Nanobody designs against a tRNA(adenine(34)) deaminase

The starting design is a 125-residue nanobody modelled against the tRNA(adenine(34)) deaminase of a Gammaproteobacteria bacterium. All structures and outcomes here are computed predictions, not measurements, and would need experiments to confirm them.

Target: MNNDFYMEKCIKLAKLGMSLGEVPVGAAIIIDNKIISESYSSSIMLNDPTAHAEIIAIRNASKAVNNYRILNSFLYTTLEPCIMCLGAISEARIKKIIYGAKSEDNIELSDKILILKKHFKLDHIPEIIGGIREDECSALLKGFFSKKR

Starting nanobody: QVQLVESGGGSVQAGGSLRLSCAASGYTSRIVAMGWFRQAPGKEREGVAALIRGADSTYYADSVKGRFTVSLDNAKNTVYLQMNSLKPEDTALYYCAAKRLLDGILLDPDYYRYWGQGTQVTVSA

This is the structural model for those sequences.
């Protein structure tokens, strides 16, 4: 398992997006140890509130595999996925989420997913690994938002 | 507003090597990916190799993987294609292309906005 290698790619993508004025979140989708898609947050550039790094990565990977379900796939992202992205991850049948920085709430992602399963009938539950390169991922976000003050 | 100029094409014998260059000029700061495409007579244009700037990510068509290497010199805004172990079926007009969004498939020509004029590569038996 090469989680550090793939998270490094996502960090570089986050930095690329930041240099273009975007929130520094990068994402990649891997199948069989091969990168299928890579993306960064593009909501500002595209005027699209759904253009999160994860959503773009899923859309690109779906095109690459010619299927809206991306079976046996790992999603790497520098930031814990939000509720919108969790829905998309479930629809795409992503097998595993690997993320860097946690959201600033006190709720574990696994608990958020269980709430969604119970109350929103989320019928696909990914495996979860968090905290990969966490300090580095968190520092990008903190640095970005400190400049916005 | 982006101009792409290829060079380095030519004729070689099977098993030989060539290095293609593509110099980018104009508003290049927004280019996020660059790629090499080729078109043989009577065939559709196909993706050969592509890279994402800054992320050190490269993509290759199965037919060239292990033989071709794409690279970027950011200081010169120049992307290269090193072609080794050339085969007659590699004979084609080779194009450089660039894009400003990471949408779609990096080896699909339909997702690229800026194109060079092409450089001919001919590989003889």
């Amino acid at each position: 398992m090469n989680n550090d290698f793939y998270m490094e790619k996502c960090i570089k993508l986050a930095k690329l997006g930041m240099s273009l004025g975007e929130v520094p979140v990068g994402a990649a989708i891997i199948i069989d140890n091969k990168i299928i898609s890579e993306s960064y947050s593009s909501s500002i550039m595209l005027n699209d509130p759904t253009a999160h790094a994860e959503i773009i990565a899923i859309r690109n990977a779906s095109k690459a595999v010619n299927n809206y379900r991306i079976l046996n796939s790992f999603l790497y992202t520098t930031l814990e996925p939000c509720i919108m992205c969790l829905g998309a991850i479930s629809e795409a049948r992503i097998k595993k989420i690997i993320y860097g920085a946690k959201s600033e709430d006190n709720i574990e992602l696994s608990d958020k997913i269980l709430i969604l399963k119970k109350h929103f009938k989320l019928d696909h539950i990914p495996e979860i690994i968090g905290g990969i390169r966490e300090d580095e991922c968190s520092a990008l976000l903190k640095g970005f938002f400190s400049k916005k003050r | 507003q982006v101009q792409l100029v290829e060079s380095g094409g030519g004729s070689v014998q099977a098993g030989g090597s060539l290095r293609l260059s593509c110099a980018a000029s104009g508003y290049t700061s927004r280019i996020v990916a660059m790629g090499w495409f080729r078109q043989a007579p009577g065939k559709e244009r196909e993706g050969v190799a592509a890279l994402i700037r800054g992320a050190d990510s490269t993509y290759y068509a199965d037919s060239v993987k292990g033989r071709f290497t794409v690279s970027l010199d950011n200081a010169k805004n120049t992307v290269y294609l090193q072609m080794n172990s050339l085969k007659p079926e590699d004979t084609a007009l080779y194009y450089c292309a660039a894009k400003r969004l990471l949408d779609g498939i990096l080896l699909d020509p339909d997702y690229y906005r800026y194109w060079g004029q092409g450089t001919q590569v001919t590989v003889s038996a």

Numbering is sequential along each chain, not by an antibody scheme. CDR2 lies against the target's strand residue Glu38 and the helical Lys9, Lys12 and Leu13. CDR3 reaches target Tyr40, Leu46, Asn60, Lys63 and Ala64, while CDR1 rests on Leu20.

Each mutant is compared with the parent sequence, the best design so far. Swapped residues always belong to the nanobody.

1. I105L changes a CDR3 isoleucine that packs against target Lys63 and Ala64. The calculation disfavors it. Leucine keeps both contacts and nanobody Tyr111 gains one with Lys63, so the contacts do not explain the decline.

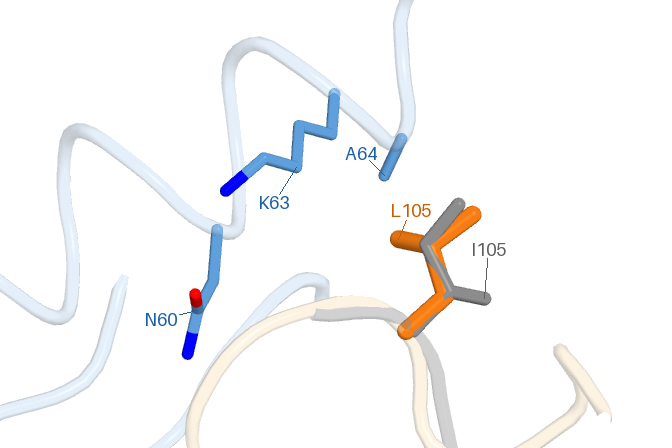
I105L near target Asn60, Lys63 and Ala64, with the old side chain gray, the new one orange and target residues blue. The close-ups each come from a single predicted structure, whose polar contacts are dashed; the text goes by what most predictions agree on, which may be fewer bonds.

2. R100N replaces a CDR3 arginine that only grazes target Tyr40 and Met45. Predicted affinity increases, and the swap enters the parent sequence. Asparagine is just as marginal a contact. Shedding a positive charge may help on this lysine-rich surface, though no contact demonstrates it.

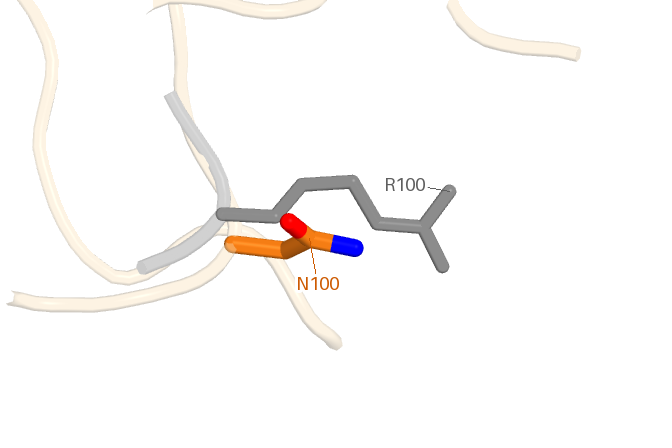
R100N, with no target residue near enough to draw.

3. I52W alters CDR2, where isoleucine packs against target Glu38. Predicted affinity decreases sharply, and no reliable binding mode emerges. The large indole ring probably cannot fit the space isoleucine fills.

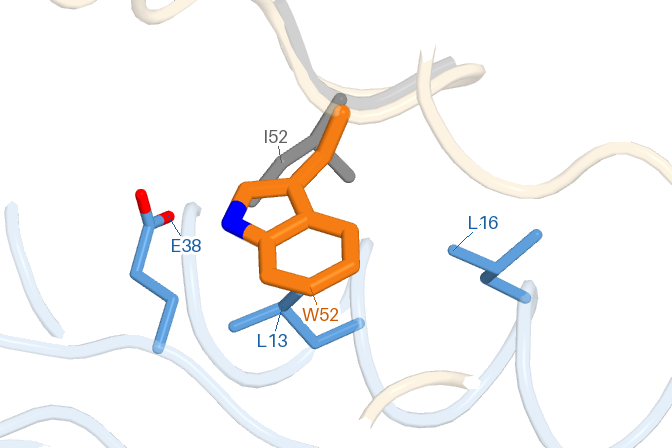
I52W overlaid on the parent pose, with target Leu13, Leu16 and Glu38.

4. Y59D replaces the CDR2 tyrosine that hydrogen-bonds to target Glu38. The mutant is strongly disfavored by the calculation, which cannot place it with confidence. Aspartate lacks tyrosine's reach and donor hydroxyl, and would likely repel the glutamate.

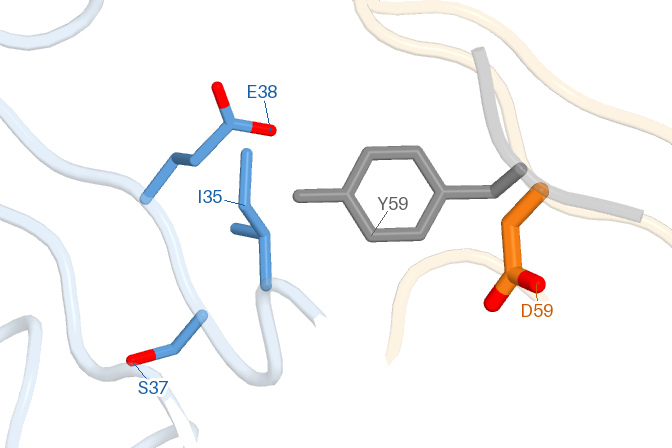
Y59D beside target Ile35, Ser37 and Glu38.

5. I52M and Y59H together change a packing partner and a hydrogen-bond partner of target Glu38. Predicted affinity falls steeply, leaving the pose uncertain. Methionine loses isoleucine's branched shape and histidine may be too short for the bond, but either swap could be responsible.

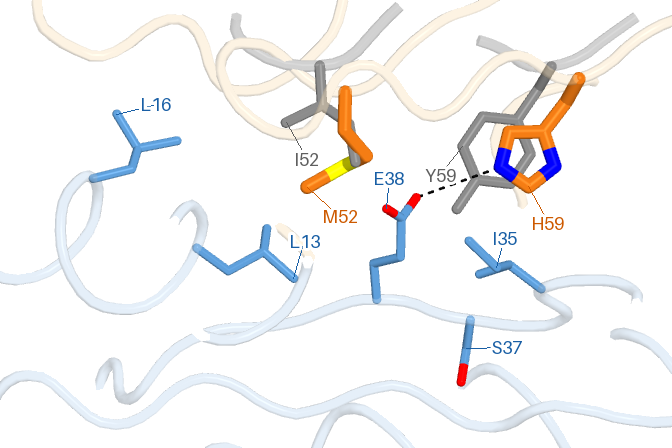
I52M and Y59H with target Leu13, Leu16, Ile35, Ser37 and Glu38.

6. I52K puts a positive charge where isoleucine lies against target Glu38. The calculation heavily disfavors it and finds no dependable pose. A salt bridge might seem available, but the results at this position suggest a need for compact, nonpolar packing.

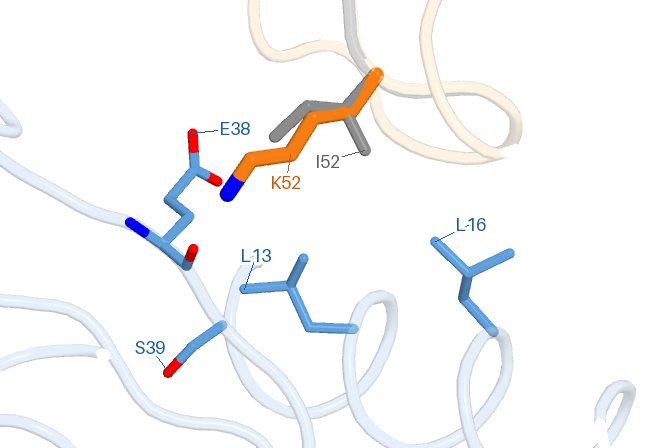
I52K overlaid on the parent pose, with target Leu13, Leu16, Glu38 and Ser39.

7. L101T shortens a CDR3 leucine that, in the current parent, contacts target Met45 and Leu46. Predicted affinity is essentially unchanged, and the parent stays. Threonine retains only Met45, while nanobody Asn100 settles against Met45 and Leu102 against target Ser39, perhaps compensating.

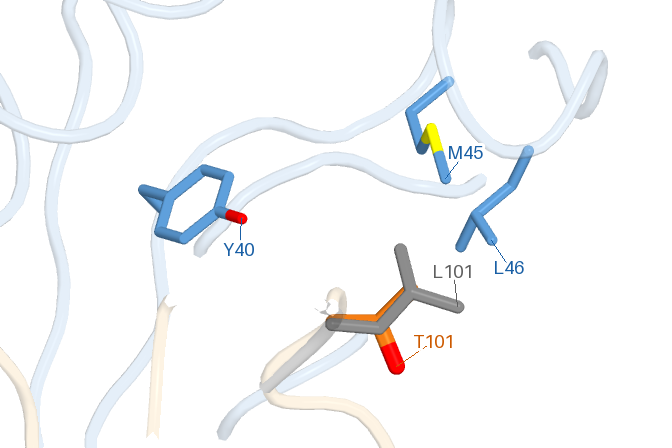
L101T near target Tyr40, Met45 and Leu46.

8. G104L adds a side chain to the CDR3 glycine that makes a backbone hydrogen bond with target Asn60. A large decrease in predicted affinity follows, with no trustworthy pose. Leucine may crowd the helix or prevent a backbone conformation open to glycine.

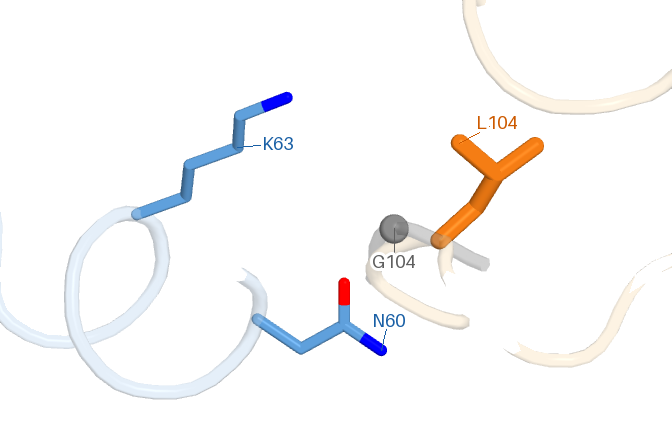
G104L beside target Asn60 and Lys63.

9. R53M and S57G change two CDR2 residues: an arginine that brushes target Leu16 and a serine hydrogen-bonded to Glu38. The pair is strongly disfavored by the calculation, and its placement is unresolved. Losing the serine hydroxyl is a plausible cause, but the methionine's share is unknown.

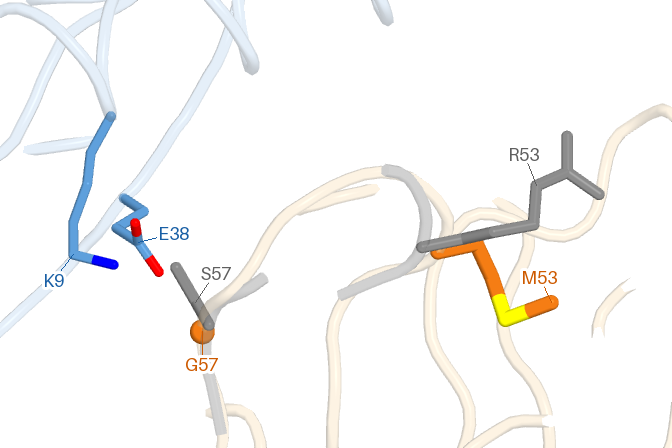
R53M and S57G, with target Lys9 and Glu38.

10. L101M offers a more flexible chain in place of the leucine on target Met45 and Leu46. The calculation is indifferent, so the parent is kept. Methionine only skims target Tyr40 and Leu46, suggesting that close packing here contributes little.

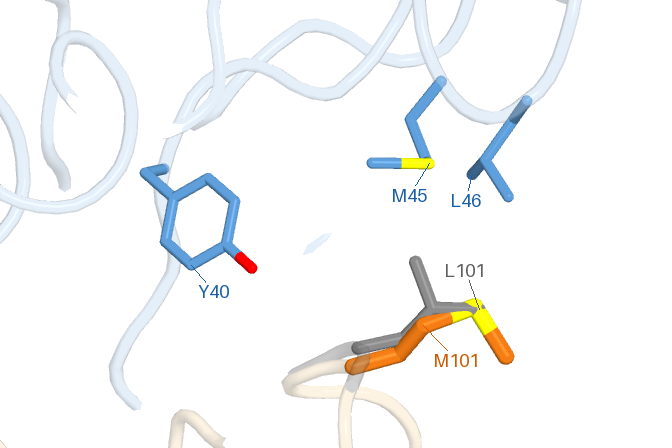
L101M near target Tyr40, Met45 and Leu46.

11. S57Y exchanges the serine bonded to target Glu38 for a larger hydroxyl-bearing residue. Predicted affinity decreases greatly, and the model yields no convincing complex. Tyrosine probably carries its hydroxyl too far out and crowds the strand.

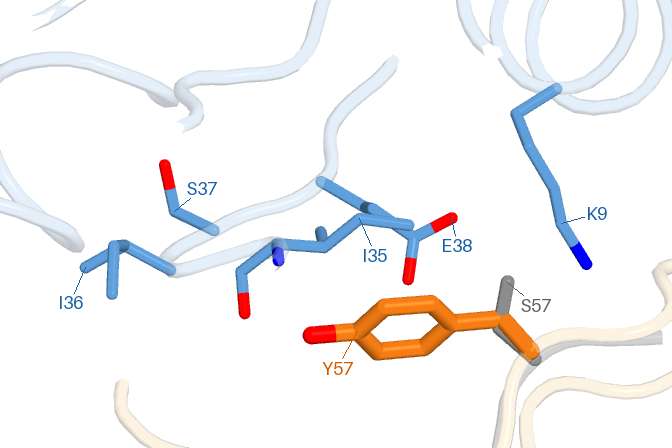
S57Y overlaid on the parent pose, with target Lys9 and the Ile35 to Glu38 stretch.

12. G104T places a small polar side chain at the backbone hydrogen bond to target Asn60. It is heavily disfavored by the calculation, again without a settled pose. Since threonine and leucine fare alike, glycine's lack of bulk or its backbone freedom seems to matter.

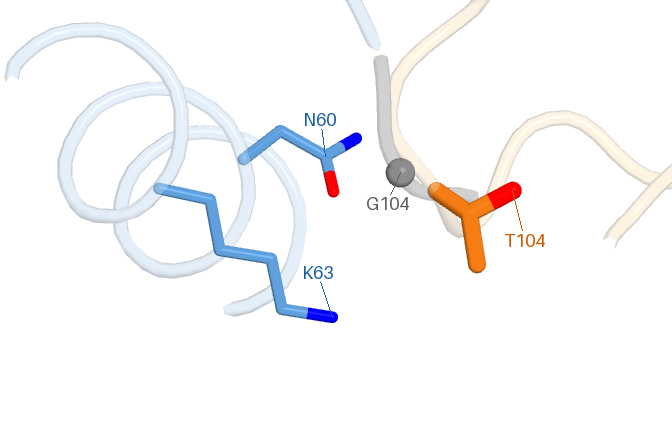
G104T beside target Asn60 and Lys63.

13. A55V enlarges a CDR2 alanine that packs on target Leu13 and forms a backbone hydrogen bond with Lys9. The calculation favors it, and it joins R100N in the parent sequence. Valine contacts both Lys12 and Leu13, although the Lys9 bond disappears. Added nonpolar contact along the helix likely outweighs that loss.

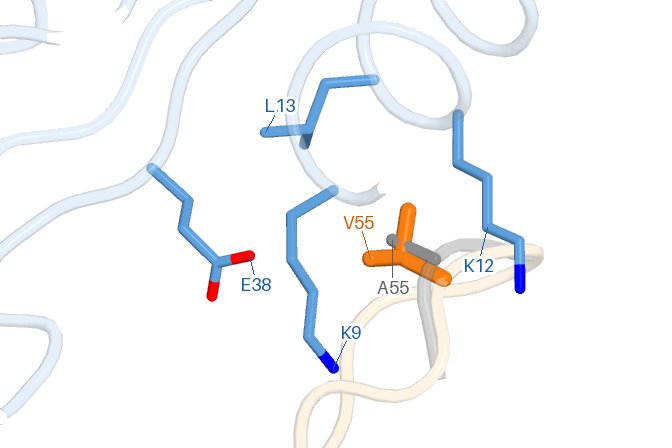
A55V among target Lys9, Lys12, Leu13 and Glu38.

14. I105L returns on the updated parent, where isoleucine still meets target Lys63 and Ala64. Predicted affinity holds about level, and the swap is not adopted. Leucine keeps both contacts, while nanobody Tyr111 loses the contact it had with Lys63 in this parent. The difference from mutant 1 suggests that sequence background matters.

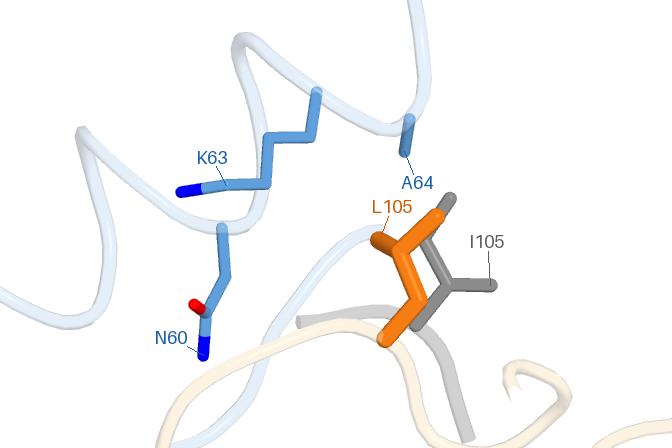
I105L on the updated parent, near target Asn60, Lys63 and Ala64.

15. L101N and I105L combine swaps at the leucine on target Met45 and Leu46 and the isoleucine on Lys63 and Ala64. Predicted affinity increases, and both are carried forward. Asn101 keeps only Leu46, and Leu105 keeps both partners. Nanobody Leu102 gains target Ser39, while Tyr111 leaves Lys63. Because I105L alone was neutral on this parent, the gain points to L101N or the pairing, possibly through a reseated loop.

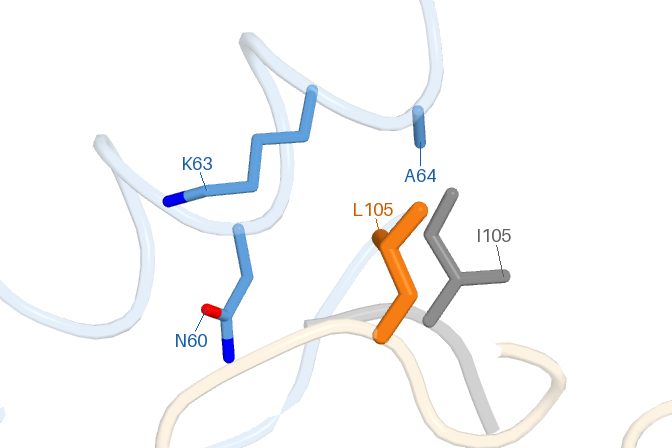
The I105L swap of this pair, near target Asn60, Lys63 and Ala64.

16. G54L and L105I replace a CDR2 glycine lightly touching target Lys12 and the leucine packed on Lys63 and Ala64. This mutant is disfavored by the calculation, and the parent stands. Leu54 merely grazes Lys12 and Leu16, and Ile105 loses Ala64. That lost packing or strain from replacing glycine could explain it; the two effects cannot be separated.

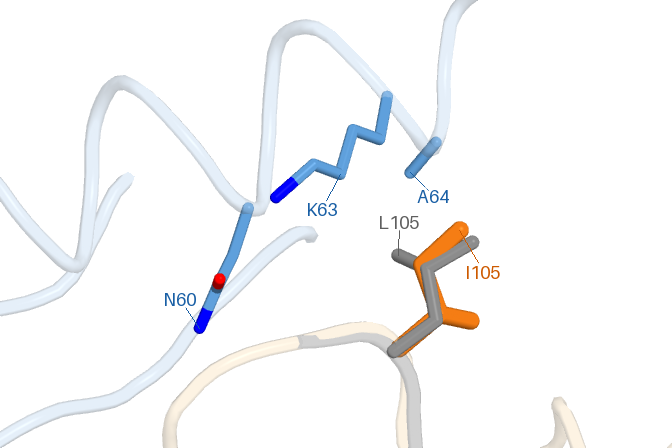
The L105I swap of this pair, near target Asn60, Lys63 and Ala64.

The best design is mutant 15, carrying A55V, R100N, L101N and I105L. Its predicted affinity is far above the start, and its interface is modelled with confidence.

Final nanobody: QVQLVESGGGSVQAGGSLRLSCAASGYTSRIVAMGWFRQAPGKEREGVAALIRGVDSTYYADSVKGRFTVSLDNAKNTVYLQMNSLKPEDTALYYCAAKNNLDGLLLDPDYYRYWGQGTQVTVSA

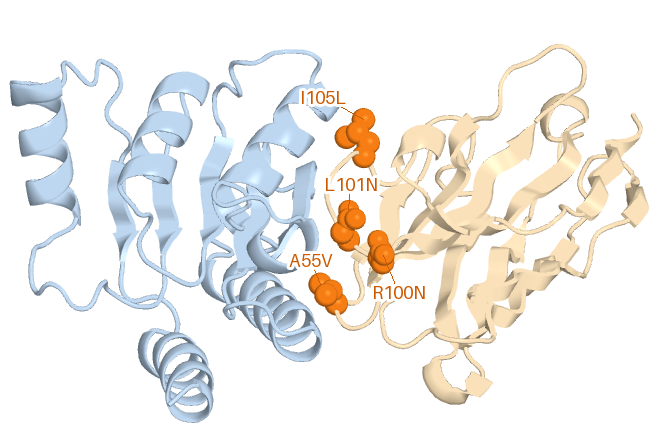
The final complex, with the target pale blue, the nanobody pale orange and the changed side chains as orange spheres.

The predictions favor a binder that surrounds target Glu38 with compact nonpolar packing from Ile52 and well-placed hydroxyls from Ser57 and Tyr59. Along the neighboring target helix, they favor Val55 against Lys12 and Leu13. Nanobody Asp56 adds a salt bridge to Lys12, and Arg30 and Val32 cover Leu20 and Leu16, though those three positions are untested.

In CDR3, the calculation favors keeping Gly104 at target Asn60, alongside the untested Leu102, which also bonds to Asn60 and packs on Ser39 and Tyr40. An aliphatic residue at 105 covers Lys63 and Ala64, with the choice of leucine or isoleucine depending on context. Asparagine is preferred to arginine at 100, and 101 accepts polar or nonpolar side chains. The changes to avoid, by these predictions, are bulk or charge at 52, a large ring at 57, an acid at 59 and added side chains at 104.